Side-chain replacements in a minibinder against a DUF4649 protein

The target was a DUF4649 domain-containing protein from Lactobacillaceae.

Target sequence: MMKIYYKADYDKKEVEFEKPSDFVGSLLVDDPELQDGYEVYKVTVAGQEVTEFTGKTMLDLFNYYWKRV

Starting binder sequence: QERLERIEEAGAHLLIQLFDQLAATFPRFADVDEDYDQALSVAAIFADLLRRGYTAEDIERGLRRLFRRVKGDDPEADEFFDERAEDIRAVFQ

A model of the two together, with the target as the first chain:
């Protein structure tokens, strides 16, 4: 279970994926809920925070995971 | 499903070819690291999208989005993909 904590403007939102490859696939088909510029402030995988991710945006998160899937 | 398994393998080979051609054509892309296992993982994502009802056109656009996110917008890359769009879609039919 992957969980992404992000801001859409002033709104803090959360989205879940079964695994990171599902997140990557969602952005490849241009999921309207996940804009490249949205701020990502926390990511968990299997309940553990991914502290290795040091980027700021959904785009940064995509570039972190597309090579790690 | 045998069709999707064939698409995964063919898609992985296509991805390696495309990234090799991009690196040869545009020197600023020469640092893209690719191997067969990574290409197969991405091709499996595309195959799953097809299983979920997305089209070969959706996959071709997704591949352009991948490149754009990784390397930025580039009109020469757009021409590169335009020239190969039919071949790309044929792999994911």
């Amino acid at each position: 279970m992957m969980k992404i904590y992000y801001k859409a403007d002033y709104d803090k939102k959360e989205v879940e994926f079964e695994k990171p490859s599902d997140f990557v696939g969602s952005l490849l088909v241009d999921d309207p809920e996940l804009q490249d510029g949205y701020e990502v402030y926390k990511v968990t995988v299997a309940g553990q925070e991914v502290t290795e991710f040091t980027g700021k945006t959904m785009l940064d998160l995509f570039n972190y995971y597309w090579k790690r899937v | 499903q045998e069709r999707l398994e064939r698409i995964e393998e063919a898609g992985a080979h296509l991805l390696i070819q495309l990234f090799d051609q991009l690196a040869a054509t545009f020197p600023r892309f020469a640092d893209v690291d690719e191997d067969y296992d990574q290409a197969l993982s991405v091709a499996a994502i595309f195959a799953d999208l097809l299983r979920r009802g997305y089209t070969a056109e959706d996959i071709e656009r997704g591949l352009r989005r991948l490149f754009r996110r990784v390397k930025g917008d580039d009109p020469e890359a757009d021409e590169f993909f335009d020239e190969r769009a039919e071949d790309i879609r044929a792999v994911f039919q």

All structures and effects on binding described here were computed, not measured.

The first round replaced binder residues Q to F at position 38 and L to V at position 66, and was predicted to impair binding severely. Q38 had rested against target K67, and L66 against target F62 and W66. The variant could not be placed reliably, so its contacts were unknown. A shorter valine may have covered the aromatic pair poorly, but either replacement could have been responsible. The starting design remained the incumbent.

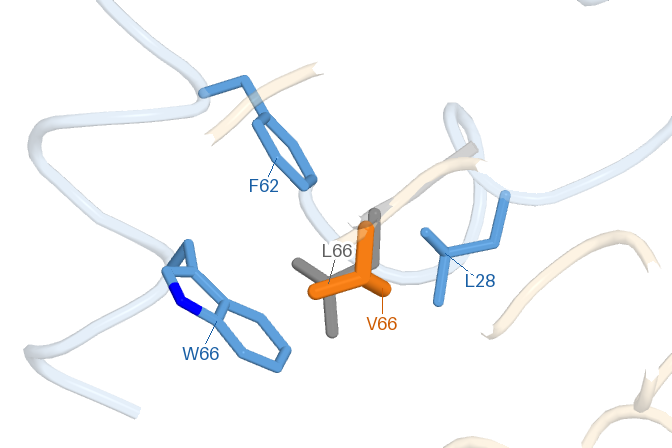
L to V at position 66 beside target L28, F62 and W66, with the old side chain gray, the new one orange and target residues blue. Only one of the repeated predictions is pictured each time, with dashes for its possible hydrogen bonds; the text goes by what most predictions agree on, which may be fewer bonds.

Changing D to T at position 33 left computed binding about the same, and the incumbent stayed. Neither side chain made a lasting contact with the target from this loop, which probably explained the indifference.

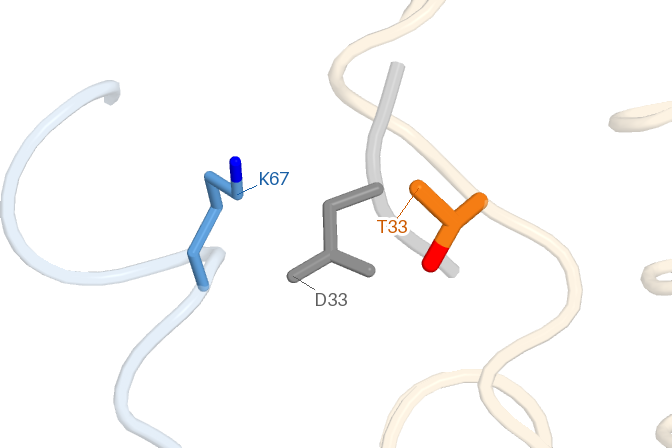
D to T at position 33, shown with target K67.

Round three combined G to D at position 62 with R to M at position 69, both in helix 3. Computed binding fell sharply, and the pair was dropped. Binder R69 had lain against target L27, L59 and F62, formed a salt bridge with D36 and hydrogen-bonded to the L27 backbone. Methionine kept the nonpolar contacts but lost both of those polar links. The new aspartate meanwhile brought a charge against hydrophobic target L28, which glycine had only grazed. Both changes were plausibly costly.

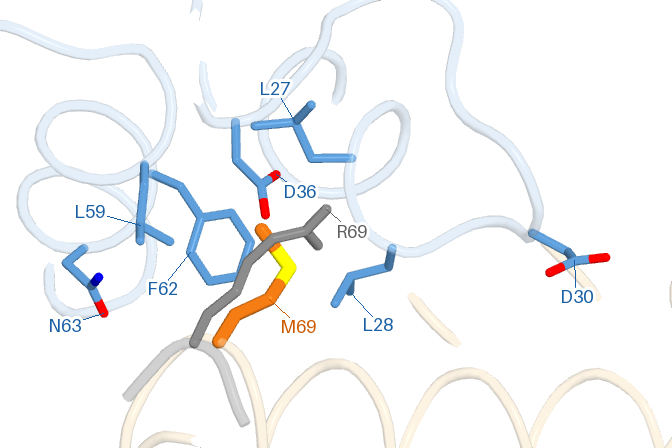
R to M at position 69 among target L27, D36, L59, F62 and N63.

With D to E at position 58 and R to E at position 69, the design was far less likely to bind, by the model, and was set aside. No dependable pose emerged. Binder D58 had made no steady contact, so suspicion fell on the charge reversal at position 69, where glutamate might repel target D36.

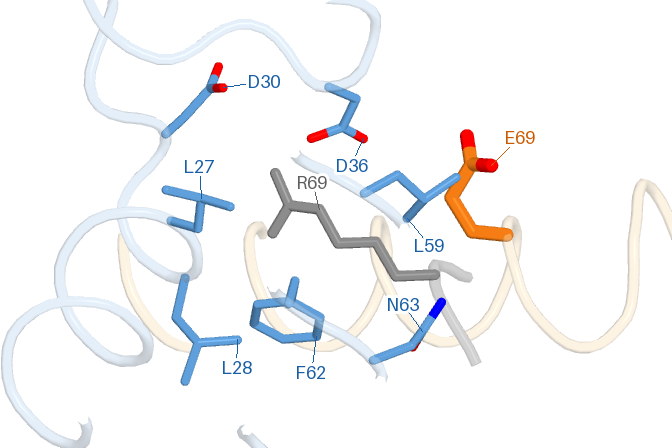
R to E at position 69, laid onto the incumbent's pose, near target L27, D36 and F62.

Round five made two replacements in helix 2, Q to E at position 38 and S to A at position 41. They were predicted to improve binding, and the variant became the incumbent. Glutamate stayed against target K67, whose positive charge may have suited it. Alanine still touched target V69, although serine's hydrogen bond to that backbone was gone. Elsewhere, binder R52 and R61 gained salt bridges to target D22 and D30, respectively. Neither replacement could be credited alone.

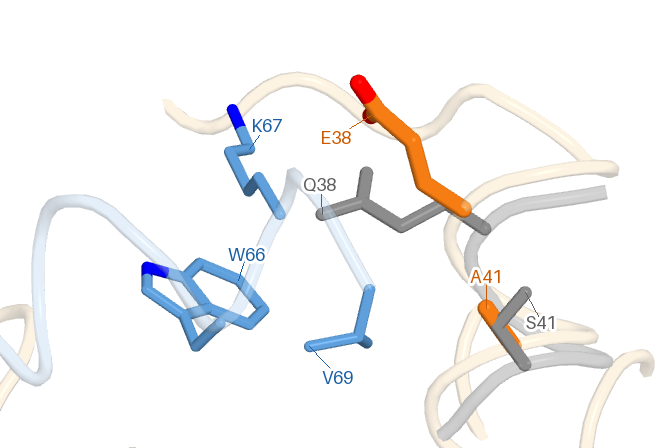
Q to E at position 38 and S to A at position 41, with target W66, K67 and V69.

Replacing E with L at position 34 raised computed binding and was carried forward. The loop glutamate had had no steady partner, whereas leucine settled against target W66, probably burying more of its indole ring. Neighbouring binder D33 gained a salt bridge to target K67, although the bridges from binder R52 and R61 disappeared.

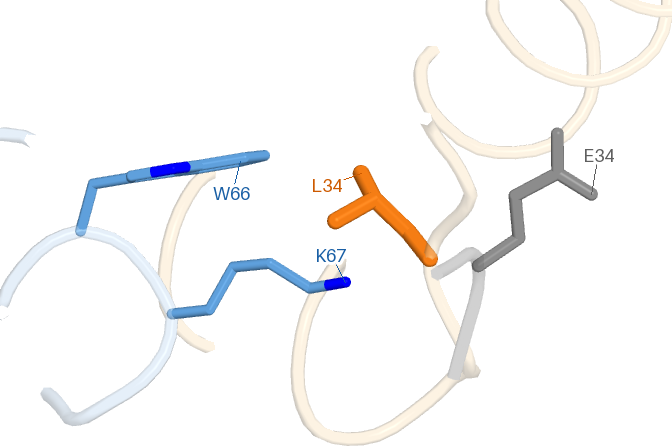
E to L at position 34 beside target W66 and K67.

Round seven paired V to I at position 42 with D to E at position 58. The result was expected to be a stronger binder and took over as incumbent. Isoleucine met target W66 as valine had, and its extra carbon may have tightened the fit. Binder E58 approached the like charge of target D30, seemingly a drawback, but binder R61 regained its bridge to that aspartate and binder F19 came against W66. The two contributions could not be separated.

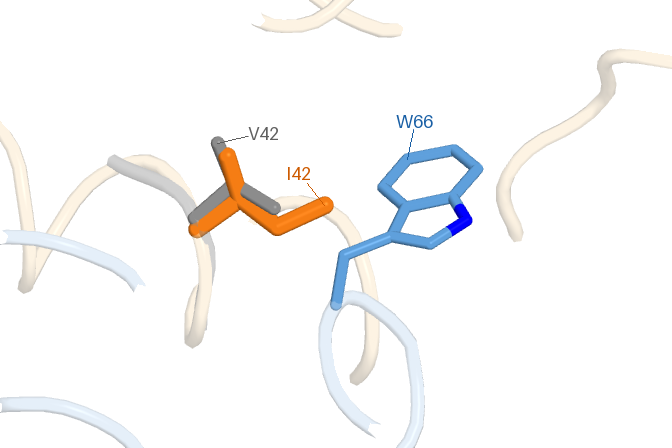
V to I at position 42 next to target W66.

Reverting E to Q at position 38 made no appreciable difference to predicted binding, so glutamate was retained. In the incumbent it formed a salt bridge with target K67, while glutamine simply lay alongside the lysine. That bridge apparently added little.

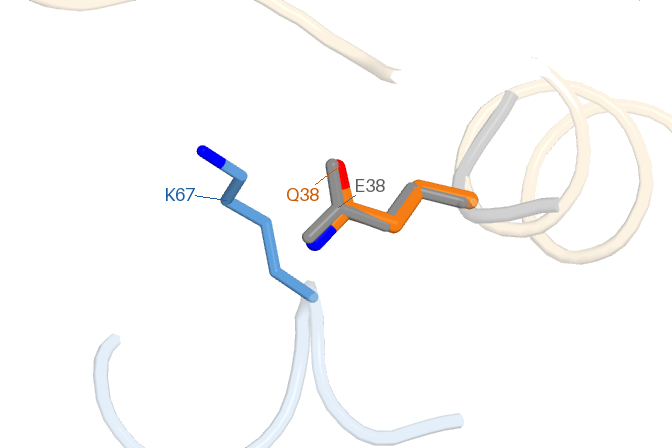
E to Q at position 38 next to target K67.

Round nine introduced L to K at position 40 and G to P at position 62, giving a variant expected to be a much weaker binder. It was discarded. Position 40 had no steady target contact in either form. Proline pressed on target L28, while binder L49 and Y54 lost their hold on target V29. Because proline lacks the amide hydrogen used in helical bonding, it may have distorted helix 3, though lysine could also have disturbed the binder's fold.

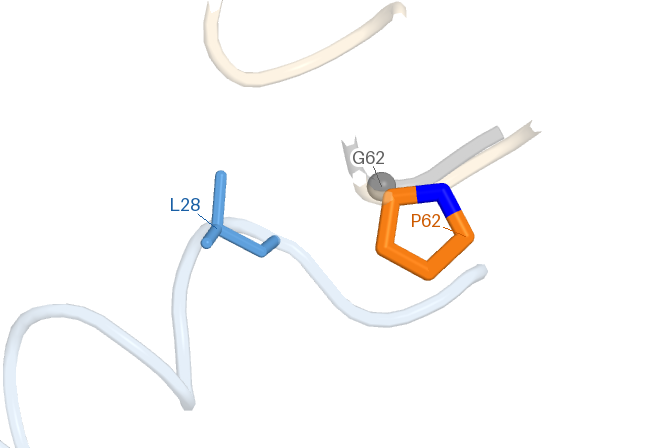
G to P at position 62 beside target L28.

Next came I to L at position 42 and V to L at position 70. Computed binding went down, and the incumbent stood. Binder L42 only brushed target L28 and W66, whereas isoleucine had sat against the tryptophan; binder L70 kept valine's contact with that ring. Since leucine and isoleucine differ in branching rather than size, shape may have mattered here, although the effect was not isolated.

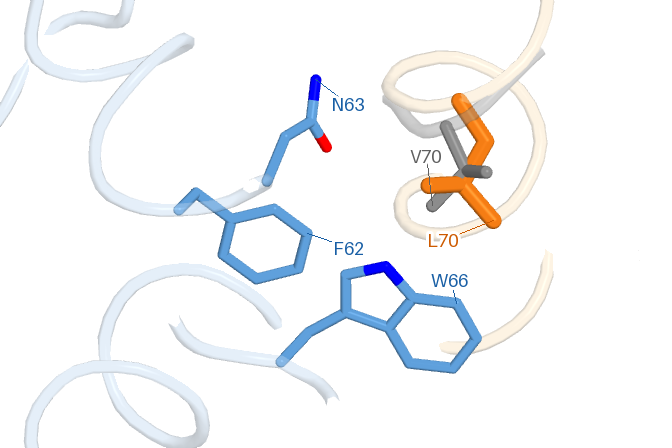
V to L at position 70, with target F62, N63 and W66.

Round eleven joined E to Q at position 38 with E to A at position 79. By the model, the variant was about as likely to bind as the incumbent, and it was not adopted. Glutamine again touched target K67 without a salt bridge, and position 79, in helix 4, made no persistent target contact before or after.

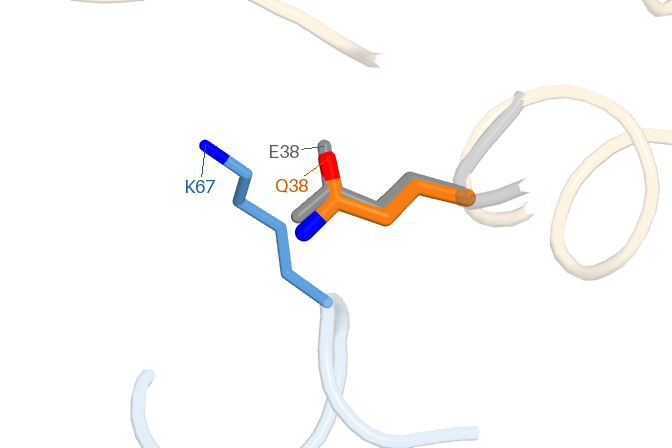
E to Q at position 38, shown with target K67.

The replacements Y to M at position 54 and R to P at position 65 were predicted to impair binding greatly and were rejected. Methionine preserved the loop's contact with target V29. Binder R65, however, had hydrogen-bonded to the backbone of target L28 and paired with target D30, whereas proline merely skimmed target L27 and V29. Lost polar anchoring and a strained helix 3 were both likely contributors.

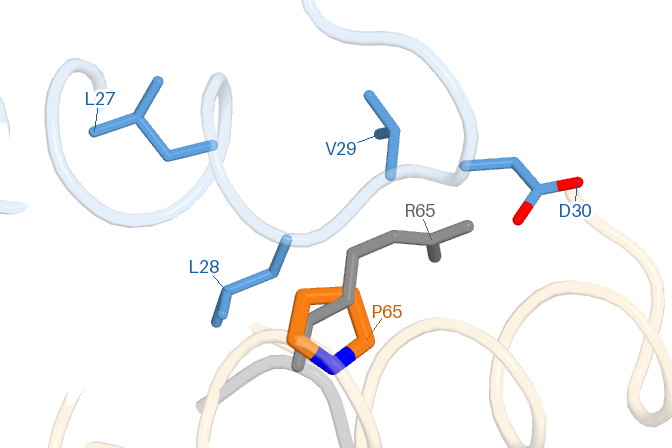
R to P at position 65 beside target L27, L28, V29 and D30.

In round thirteen, I to F at position 42 and V to I at position 70 sent computed binding steeply down, and neither was kept. Both positions still met target W66. Phenylalanine also reached target V24 and L28, but binder L66 lost its contact with L28. The larger side chains may have crowded a patch that was already well filled.

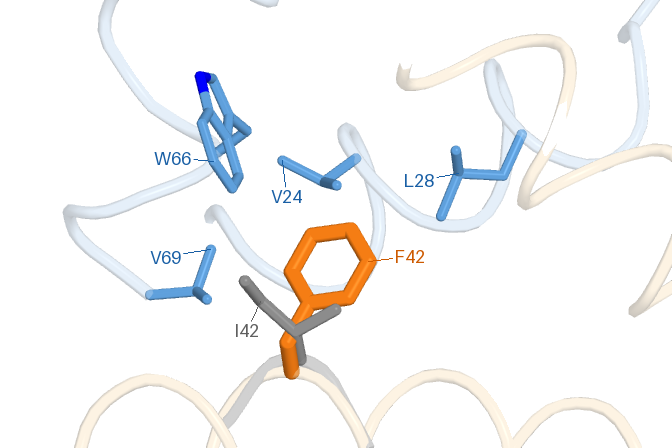
I to F at position 42 among target V24, L28, W66 and V69.

A variant carrying L to Q at position 34 and R to K at position 65 was much less likely to bind, by the model, leaving the incumbent in place. Glutamine scarcely reached target W66 and no longer touched target K67. Lysine kept the salt bridge to target D30, but its hydrogen bond went to the backbone of target L27 instead of L28, and binder R69 lost its own bond to L27. The cost may have come from uncovering the tryptophan, rearranging these bonds, or both.

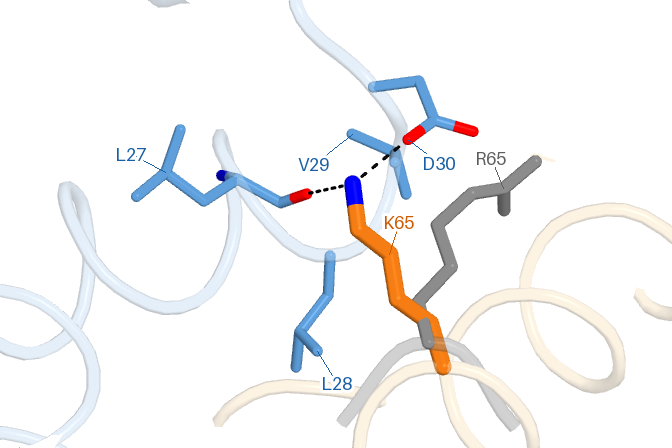
R to K at position 65 beside target L27, L28, V29 and D30.

Round fifteen tested E to D at position 38 with R to A at position 65. This design was expected to be a weaker binder and was passed over. Aspartate maintained the bridge to target K67, while alanine gave up arginine's bonds to target L28 and D30. Binder R69 picked up a bridge to D30, perhaps one reason the decline was smaller than in the variants with proline or lysine at position 65, although their accompanying replacements also differed.

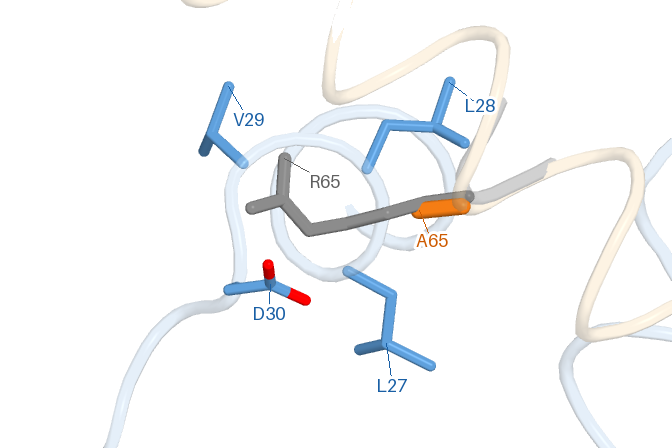
R to A at position 65 beside target L27, L28, V29 and D30.

On its own, V to Q at position 70 was predicted to impair binding severely, and valine was retained. Glutamine stayed against target W66 and added hydrogen bonds to it and to target N63. However, binder F19, L34 and I45 lost contact with target W66, K67 and V69, respectively. The new bonds apparently did not repay the disturbance of the surrounding packing.

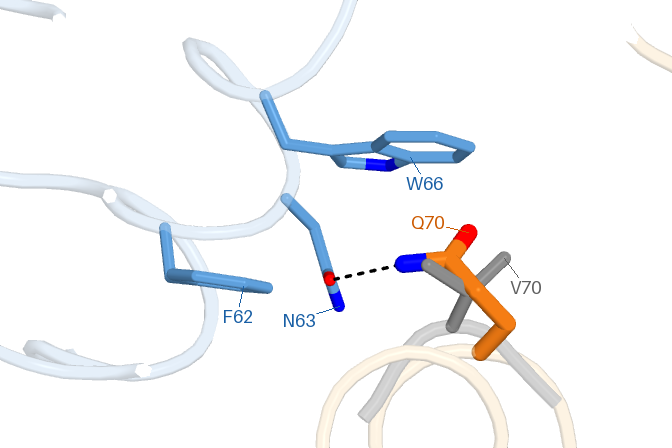
V to Q at position 70, with target F62, N63 and W66.

The best design was therefore the incumbent from round seven, expected to be a far stronger binder than the start. It carried E to L at position 34, Q to E at position 38, S to A at position 41, V to I at position 42 and D to E at position 58.

Final binder sequence: QERLERIEEAGAHLLIQLFDQLAATFPRFADVDLDYDEALAIAAIFADLLRRGYTAEEIERGLRRLFRRVKGDDPEADEFFDERAEDIRAVFQ

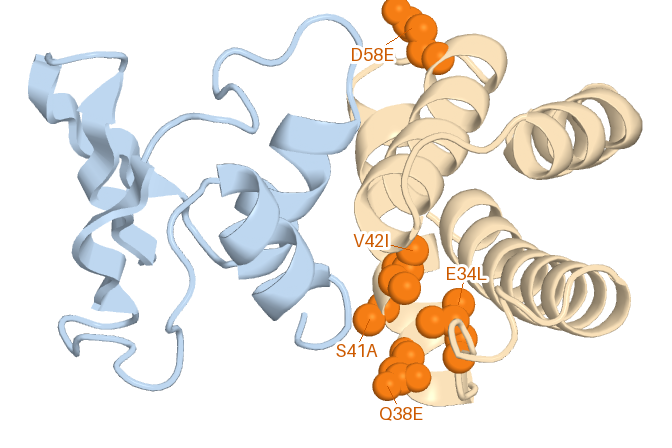
The whole final complex, with the target pale blue, the binder pale orange and side chains that differ from the start as orange spheres.

Overall, the predictions favored a closely fitted hydrophobic surround for target W66, supplied by binder F19, L34, I42, L66 and V70. Binder I45, F46, L49 and Y54 extended that surface over target V24, L28 and V29. The predictions also favored arginine at binder positions 65 and 69, where each combined a hydrogen bond to the target backbone with a salt bridge, to target D30 and D36 respectively. Binder position 38 accepted glutamate or glutamine. They argued against glutamine at position 70 and, with less certainty because the replacements came in pairs, against a polar residue at 34, leucine or phenylalanine at 42, a shorter side chain at 66, aspartate at 62 and proline within helix 3.